Client: An arginine on one loop of my target, a eukaryotic GroES protein, has drawn a cluster of binder side chains around it. What makes a design better against this site?

The target sequence: MAKRLLPLLNRVLIEKIVPPTKTNSGILLPEKSSKLNSGKVIAVGPGARDREGKIIPISVKEGDIVLLPEYGGNEVKLGEKQFYLFRDEDLLGTLHE

The starting design, a helical minibinder of 84 residues: DKVVRMLIDDAYYIERDANDPKKLFVREGSKKKVKKYFKEEEEMLKIHIKEYKEFPQLKKVVKVLKKVLKRVKKMRKIALRALA

Backbone model:
Amino acid sequence: MAKRLLPLLNRVLIEKIVPPTKTNSGILLPEKSSKLNSGKVIAVGPGARDREGKIIPISVKEGDIVLLPEYGGNEVKLGEKQFYLFRDEDLLGTLHE
Amino acid sequence: DKVVRMLIDDAYYIERDANDPKKLFVREGSKKKVKKYFKEEEEMLKIHIKEYKEFPQLKKVVKVLKKVLKRVKKMRKIALRALA
């Protein structure tokens, strides 16, 4: 369990999937690709309690690909990699293959 | 900066939930379930403290989590004595 940021409460650690604006050949890719606002779930928090004290389980799991809102999330840099913390309820959906 | 403040606020939220033994007993419904609540909360806090220590930028969060864990352990003791 070492070497990852385990979120608290109902937070989810996301690594955004950003299509390259340049390939190795230097060609710019369209910014409006379907992956522009998506991310991979790296870690999930334990869940938050409702008014009755029941833990509401987080609806996503590590490895899921999720759709992200255009605005939101809190950036956190872990080593050289950049991640984002979102609340579970702010995720727009899960992408299924 | 903002993430550190957010995580500190989360830690205090966890402390606040544990800080009223009578309310916990009513919510959980039995002494056994209150014991389970504290066991799970303390284990969760210990895991987060261990993992967050790996990140120097979270030093302040670790300090708060340790304080919260200490408070939660105190509240467990108070809650179980009150339910005896």

Consultant: That arginine is the target's R49. The site also includes a leucine-rich loop from K3 to L9 and strands carrying R11, N74 and L85. All structures here come from models, and the effects on binding are predicted from them, not measured. Each round is compared with the running best, initially your starting design.

Client: What does E28R do?

Consultant: The binder's E28, on the first helix, only grazes the target's R49. Arginine is predicted to impair binding severely, and no reliable pose emerges. Repulsion from R49 is possible, but so faint a contact hardly explains the effect.

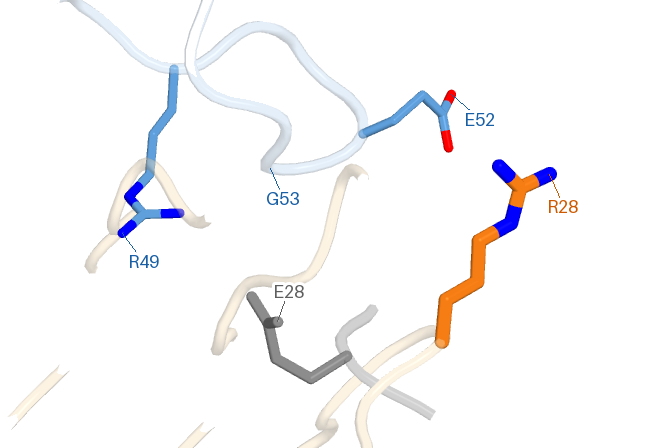
E28R overlaid on the earlier pose near the target's R49, E52 and G53, with the old side chain gray, the new one orange and target residues blue. Dashes in these pictures mark polar contacts in a single prediction; the text follows the consensus of the predictions, so the two can differ.

Client: And M6F, on the same helix?

Consultant: The binder's M6 rests against the target's R11, N74 and L85. This substitution is predicted to impair binding greatly, leaving the placement uncertain. A rigid ring may not fit where flexible methionine does.

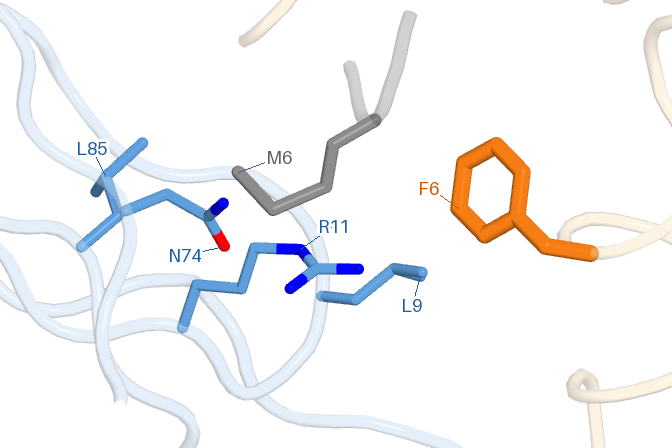
M6F overlaid on the earlier pose beside the target's L9, R11, N74 and L85.

Client: What about V3R+D10E?

Consultant: The binder's V3 touches the target's N74 and V76, while D10 lies against target residues L8, L9 and R11, forming a salt bridge with R11. Together they are predicted to impair binding sharply. No dependable pose results. Arginine might crowd the valine's place, but the pair cannot be separated here.

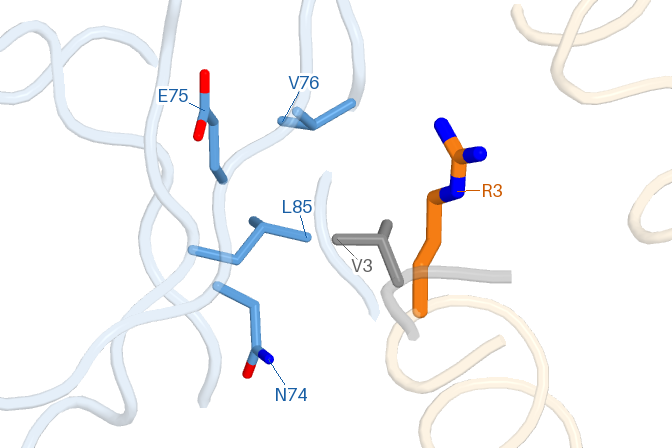
V3R overlaid on the earlier pose by the target's N74, E75, V76 and L85.

Client: How does F55L fare?

Consultant: The binder's F55, in the loop after the second helix, nestles against the target's K3, R4, L5 and L78. Leucine is predicted to impair binding heavily. The model cannot settle on a pose, perhaps because leucine lacks the ring's broad face.

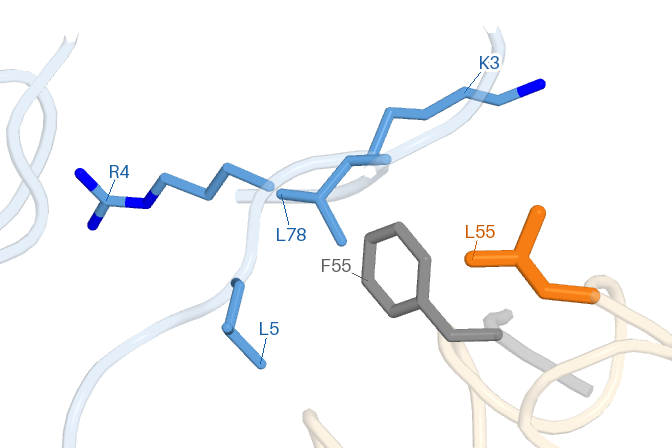
F55L overlaid on the earlier pose among the target's K3, R4, L5 and L78.

Client: What happens with Y13G?

Consultant: The binder's Y13 leans on the target's L9 from the first helix. Glycine is predicted to impair binding drastically, with no trustworthy placement. It removes the side chain and tends to loosen helices, and either could matter.

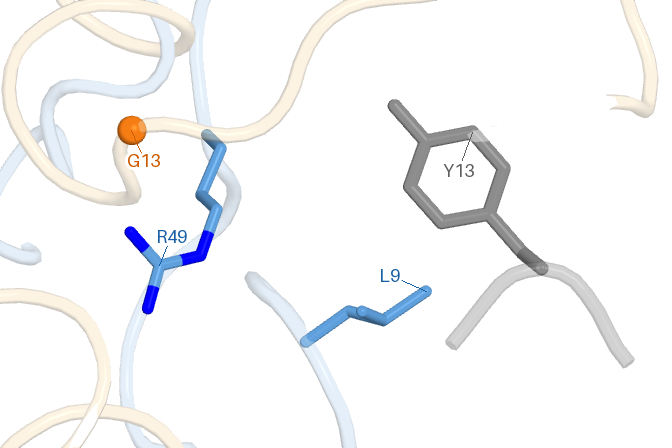
Y13G overlaid on the earlier pose near the target's L9 and R49.

Client: And M6F+F55Y?

Consultant: The binder's M6 meets the target's strands, and F55 covers the target's K3 to L5 and L78. The combination is predicted to impair binding severely, and the pose is unresolved. M6F does that alone, so this says little about tyrosine.

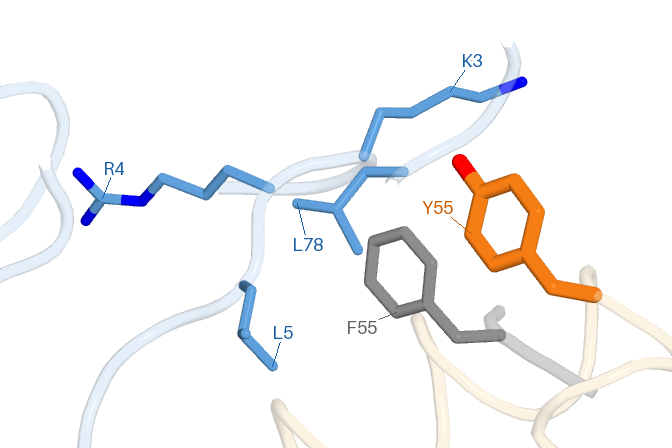
F55Y overlaid on the earlier pose by the target's K3, R4, L5 and L78.

Client: What about E28D+Y52L?

Consultant: The binder's E28 brushes the target's R49. Its Y52, on the second helix, contacts the target's L5, L6 and L8 and hydrogen-bonds to the L6 backbone. These are predicted to impair binding greatly, again without a credible pose. Losing tyrosine's ring and hydroxyl is a plausible cause, though position 28 has also proved sensitive.

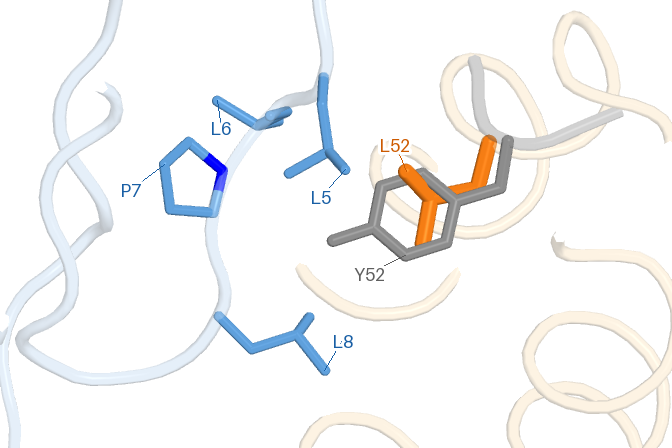
Y52L beside the target's L5, L6, P7 and L8.

Client: How about V3T+R27E?

Consultant: The binder's V3 sits on the target's N74 and V76. Its R27, on the first helix, touches the target's E52 and G53, near the like charge of R49. This pair is predicted to improve binding and becomes the running best. T3 keeps the N74 contact and hydrogen-bonds to the target's E75 backbone. E27 makes no lasting contact, while the binder's E41 now packs against R49. The added bond or relieved repulsion could be responsible.

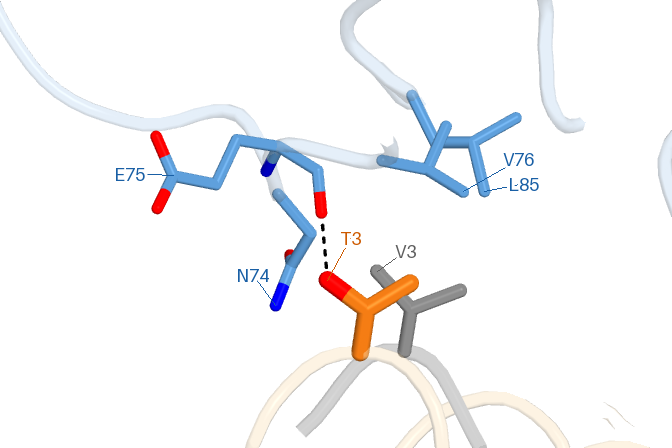
V3T beside the target's N74, E75, V76 and L85.

Client: What does E51P+F55Y do to that design?

Consultant: The binder's E51, on the second helix, now hydrogen-bonds to the target's L6 backbone, and F55 still spans the target's K3 to L5 and L78. The pair is predicted to impair binding. P51 loses its hold on the target and Y55 retains only L78, though contacts appear elsewhere. Proline may distort the helix, but its effect is not isolated.

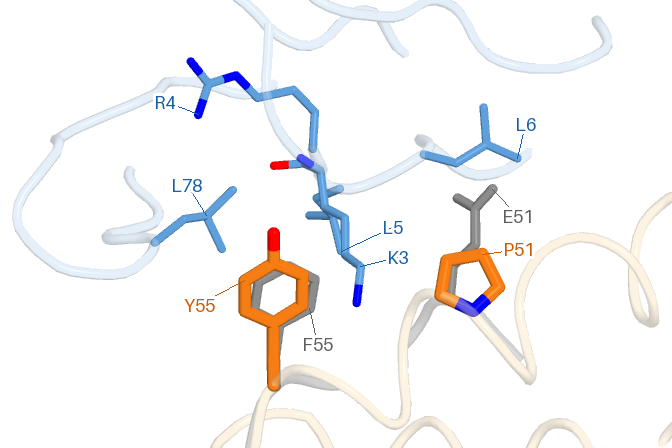
E51P+F55Y near the target's K3, R4, L5, L6 and L78.

Client: And E51N?

Consultant: It replaces the same glutamate, bonded to the target's L6. Asparagine is predicted to improve binding, so it joins the running best. N51 hydrogen-bonds to the backbone of the target's R4 and L6 and packs against L6, while the binder's Y52 regains contact with the target's L8. An amide both donates and accepts hydrogen bonds, which probably suits this exposed backbone.

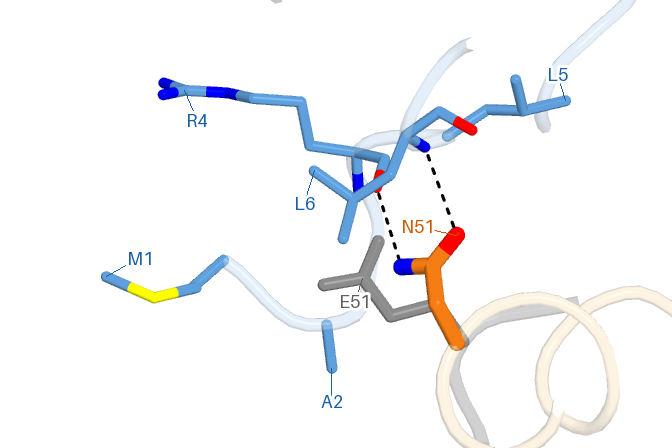
E51N alongside the target's M1, A2, R4, L5 and L6.

Client: What about D10E+E41R?

Consultant: The binder's D10 forms a salt bridge with the target's R11, and E41, on the second helix, forms one with the target's R49. Binding is predicted to stay about the same, so the running best stands. E10 preserves the aspartate's contacts. R41 touches R49 despite their like charges, and the binder's Y37 and E40 lose their contacts with it. The contacts do not explain why this costs so little.

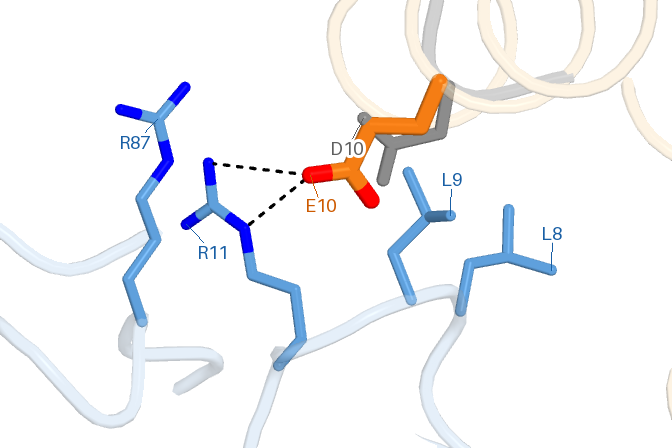
D10E beside the target's L8, L9, R11 and R87.

Client: How does L65S fare?

Consultant: The binder's L65, on the third helix, just reaches the target's L8. Serine is predicted to impair binding severely. It makes no stable contact, and the binder's H48 trades packing on the target's P46 for a bond to its L6 backbone. Such small shifts explain little; leucine may instead support the binder's core.

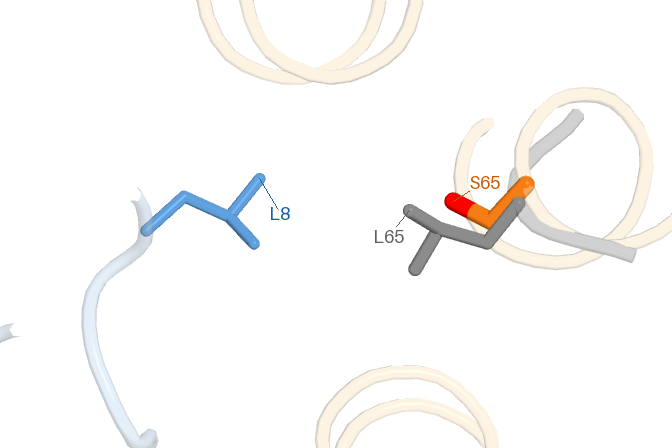
L65S near the target's L8.

Client: And P21K?

Consultant: The binder's P21, in the first helix, has no persistent target contact. Lysine is predicted to improve binding and is carried into the running best. K21 hydrogen-bonds to the target's D50 backbone and lies along its R51, E52 and G53, while the binder's F25 picks up E52. A long, positive side chain likely suits this loop's acidic residues, and removing proline may also ease the helix.

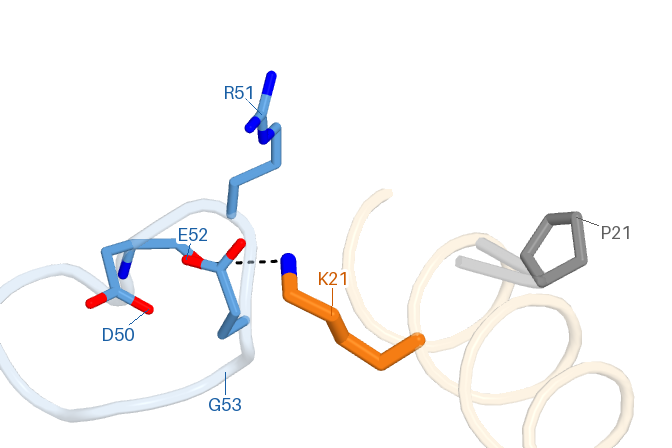
P21K by the target's D50, R51, E52 and G53, with the old binder overlaid on the new pose.

Client: What happens with D17M?

Consultant: The binder's D17, on the first helix, initially paired with the target's R49 but now only skims it. Methionine is predicted to leave binding essentially unchanged and is not kept. M17 finds no steady partner, and the binder's K21 loses the target's D50 to E52. Its Y37 and M44 gain the target's G53 and I55, respectively, perhaps compensating.

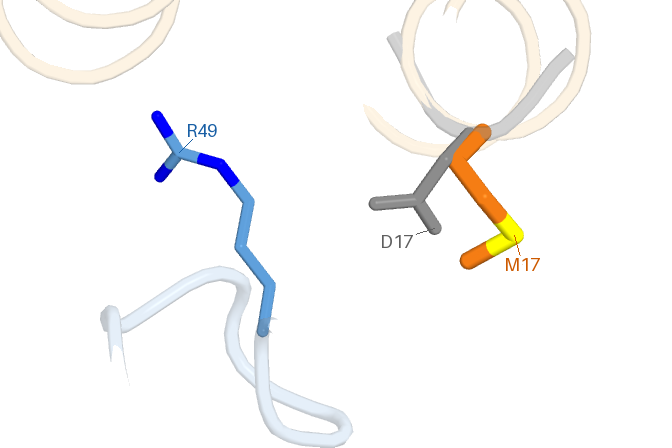
D17M near the target's R49.

Client: What about D10A?

Consultant: The binder's D10 touches the target's L8 and L9 and pairs with its R11. Alanine is predicted to impair binding. A10 keeps only L8, and other contacts shuffle. Since glutamate preserves the salt bridge and is tolerated alongside E41R, the acid probably matters more than its exact length.

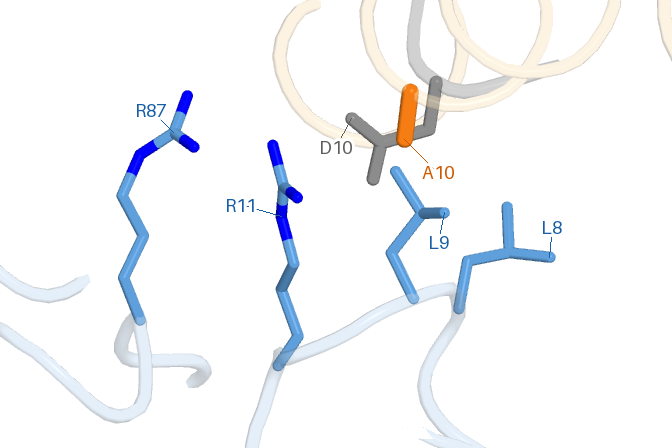
D10A beside the target's L8, L9, R11 and R87.

Client: And E40R+F55Y?

Consultant: The binder's E40, on the second helix, forms a salt bridge with the target's R49, and F55 covers the target's K3 to L5 and L78. No appreciable change in binding is predicted, and neither is kept. R40 sits near R49's like charge but bonds to the target's G53 backbone and touches its I55. Y55 contacts the target's L5 and L78 and bonds to the L5 backbone. New bonds may offset the lost salt bridge.

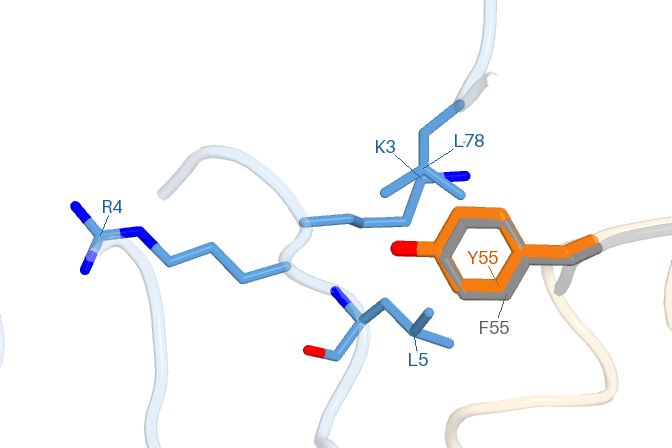
F55Y among the target's K3, R4, L5 and L78.

Client: Which design is best overall?

Consultant: The one carrying V3T+P21K+R27E+E51N. It is predicted to improve binding greatly over the start, and its modelled interface is confident.

Its sequence: DKTVRMLIDDAYYIERDANDKKKLFVEEGSKKKVKKYFKEEEEMLKIHIKNYKEFPQLKKVVKVLKKVLKRVKKMRKIALRALA

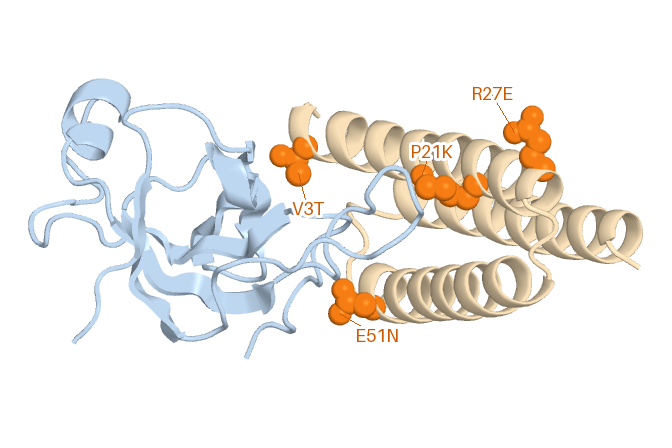
The final complex, with the target pale blue, the binder pale orange and side chains that differ from the start as orange spheres.

Client: So what does this target want?

Consultant: Along the target's leucine-rich loop, the predictions favor aromatic rings at binder positions 13, 55 and probably 52, with asparagine at 51 to bond with the backbone. Against the target's strands, they favor flexible methionine at 6 and an acid at 10 facing R11. Around the target's R49 loop, they favor lysine at 21. Threonine at 3 and glutamate at 27 are supported only as a pair. The binder's E40 and E41 form salt bridges with R49, yet each can be reversed in a paired substitution with little predicted change.

On the binder, the predictions argue against a ring at 6, alanine at 10, glycine at 13 and leucine at 55, and less certainly against arginine at 3 and proline at 51. They also favor leaving E28 and L65 alone, little as those residues touch the target.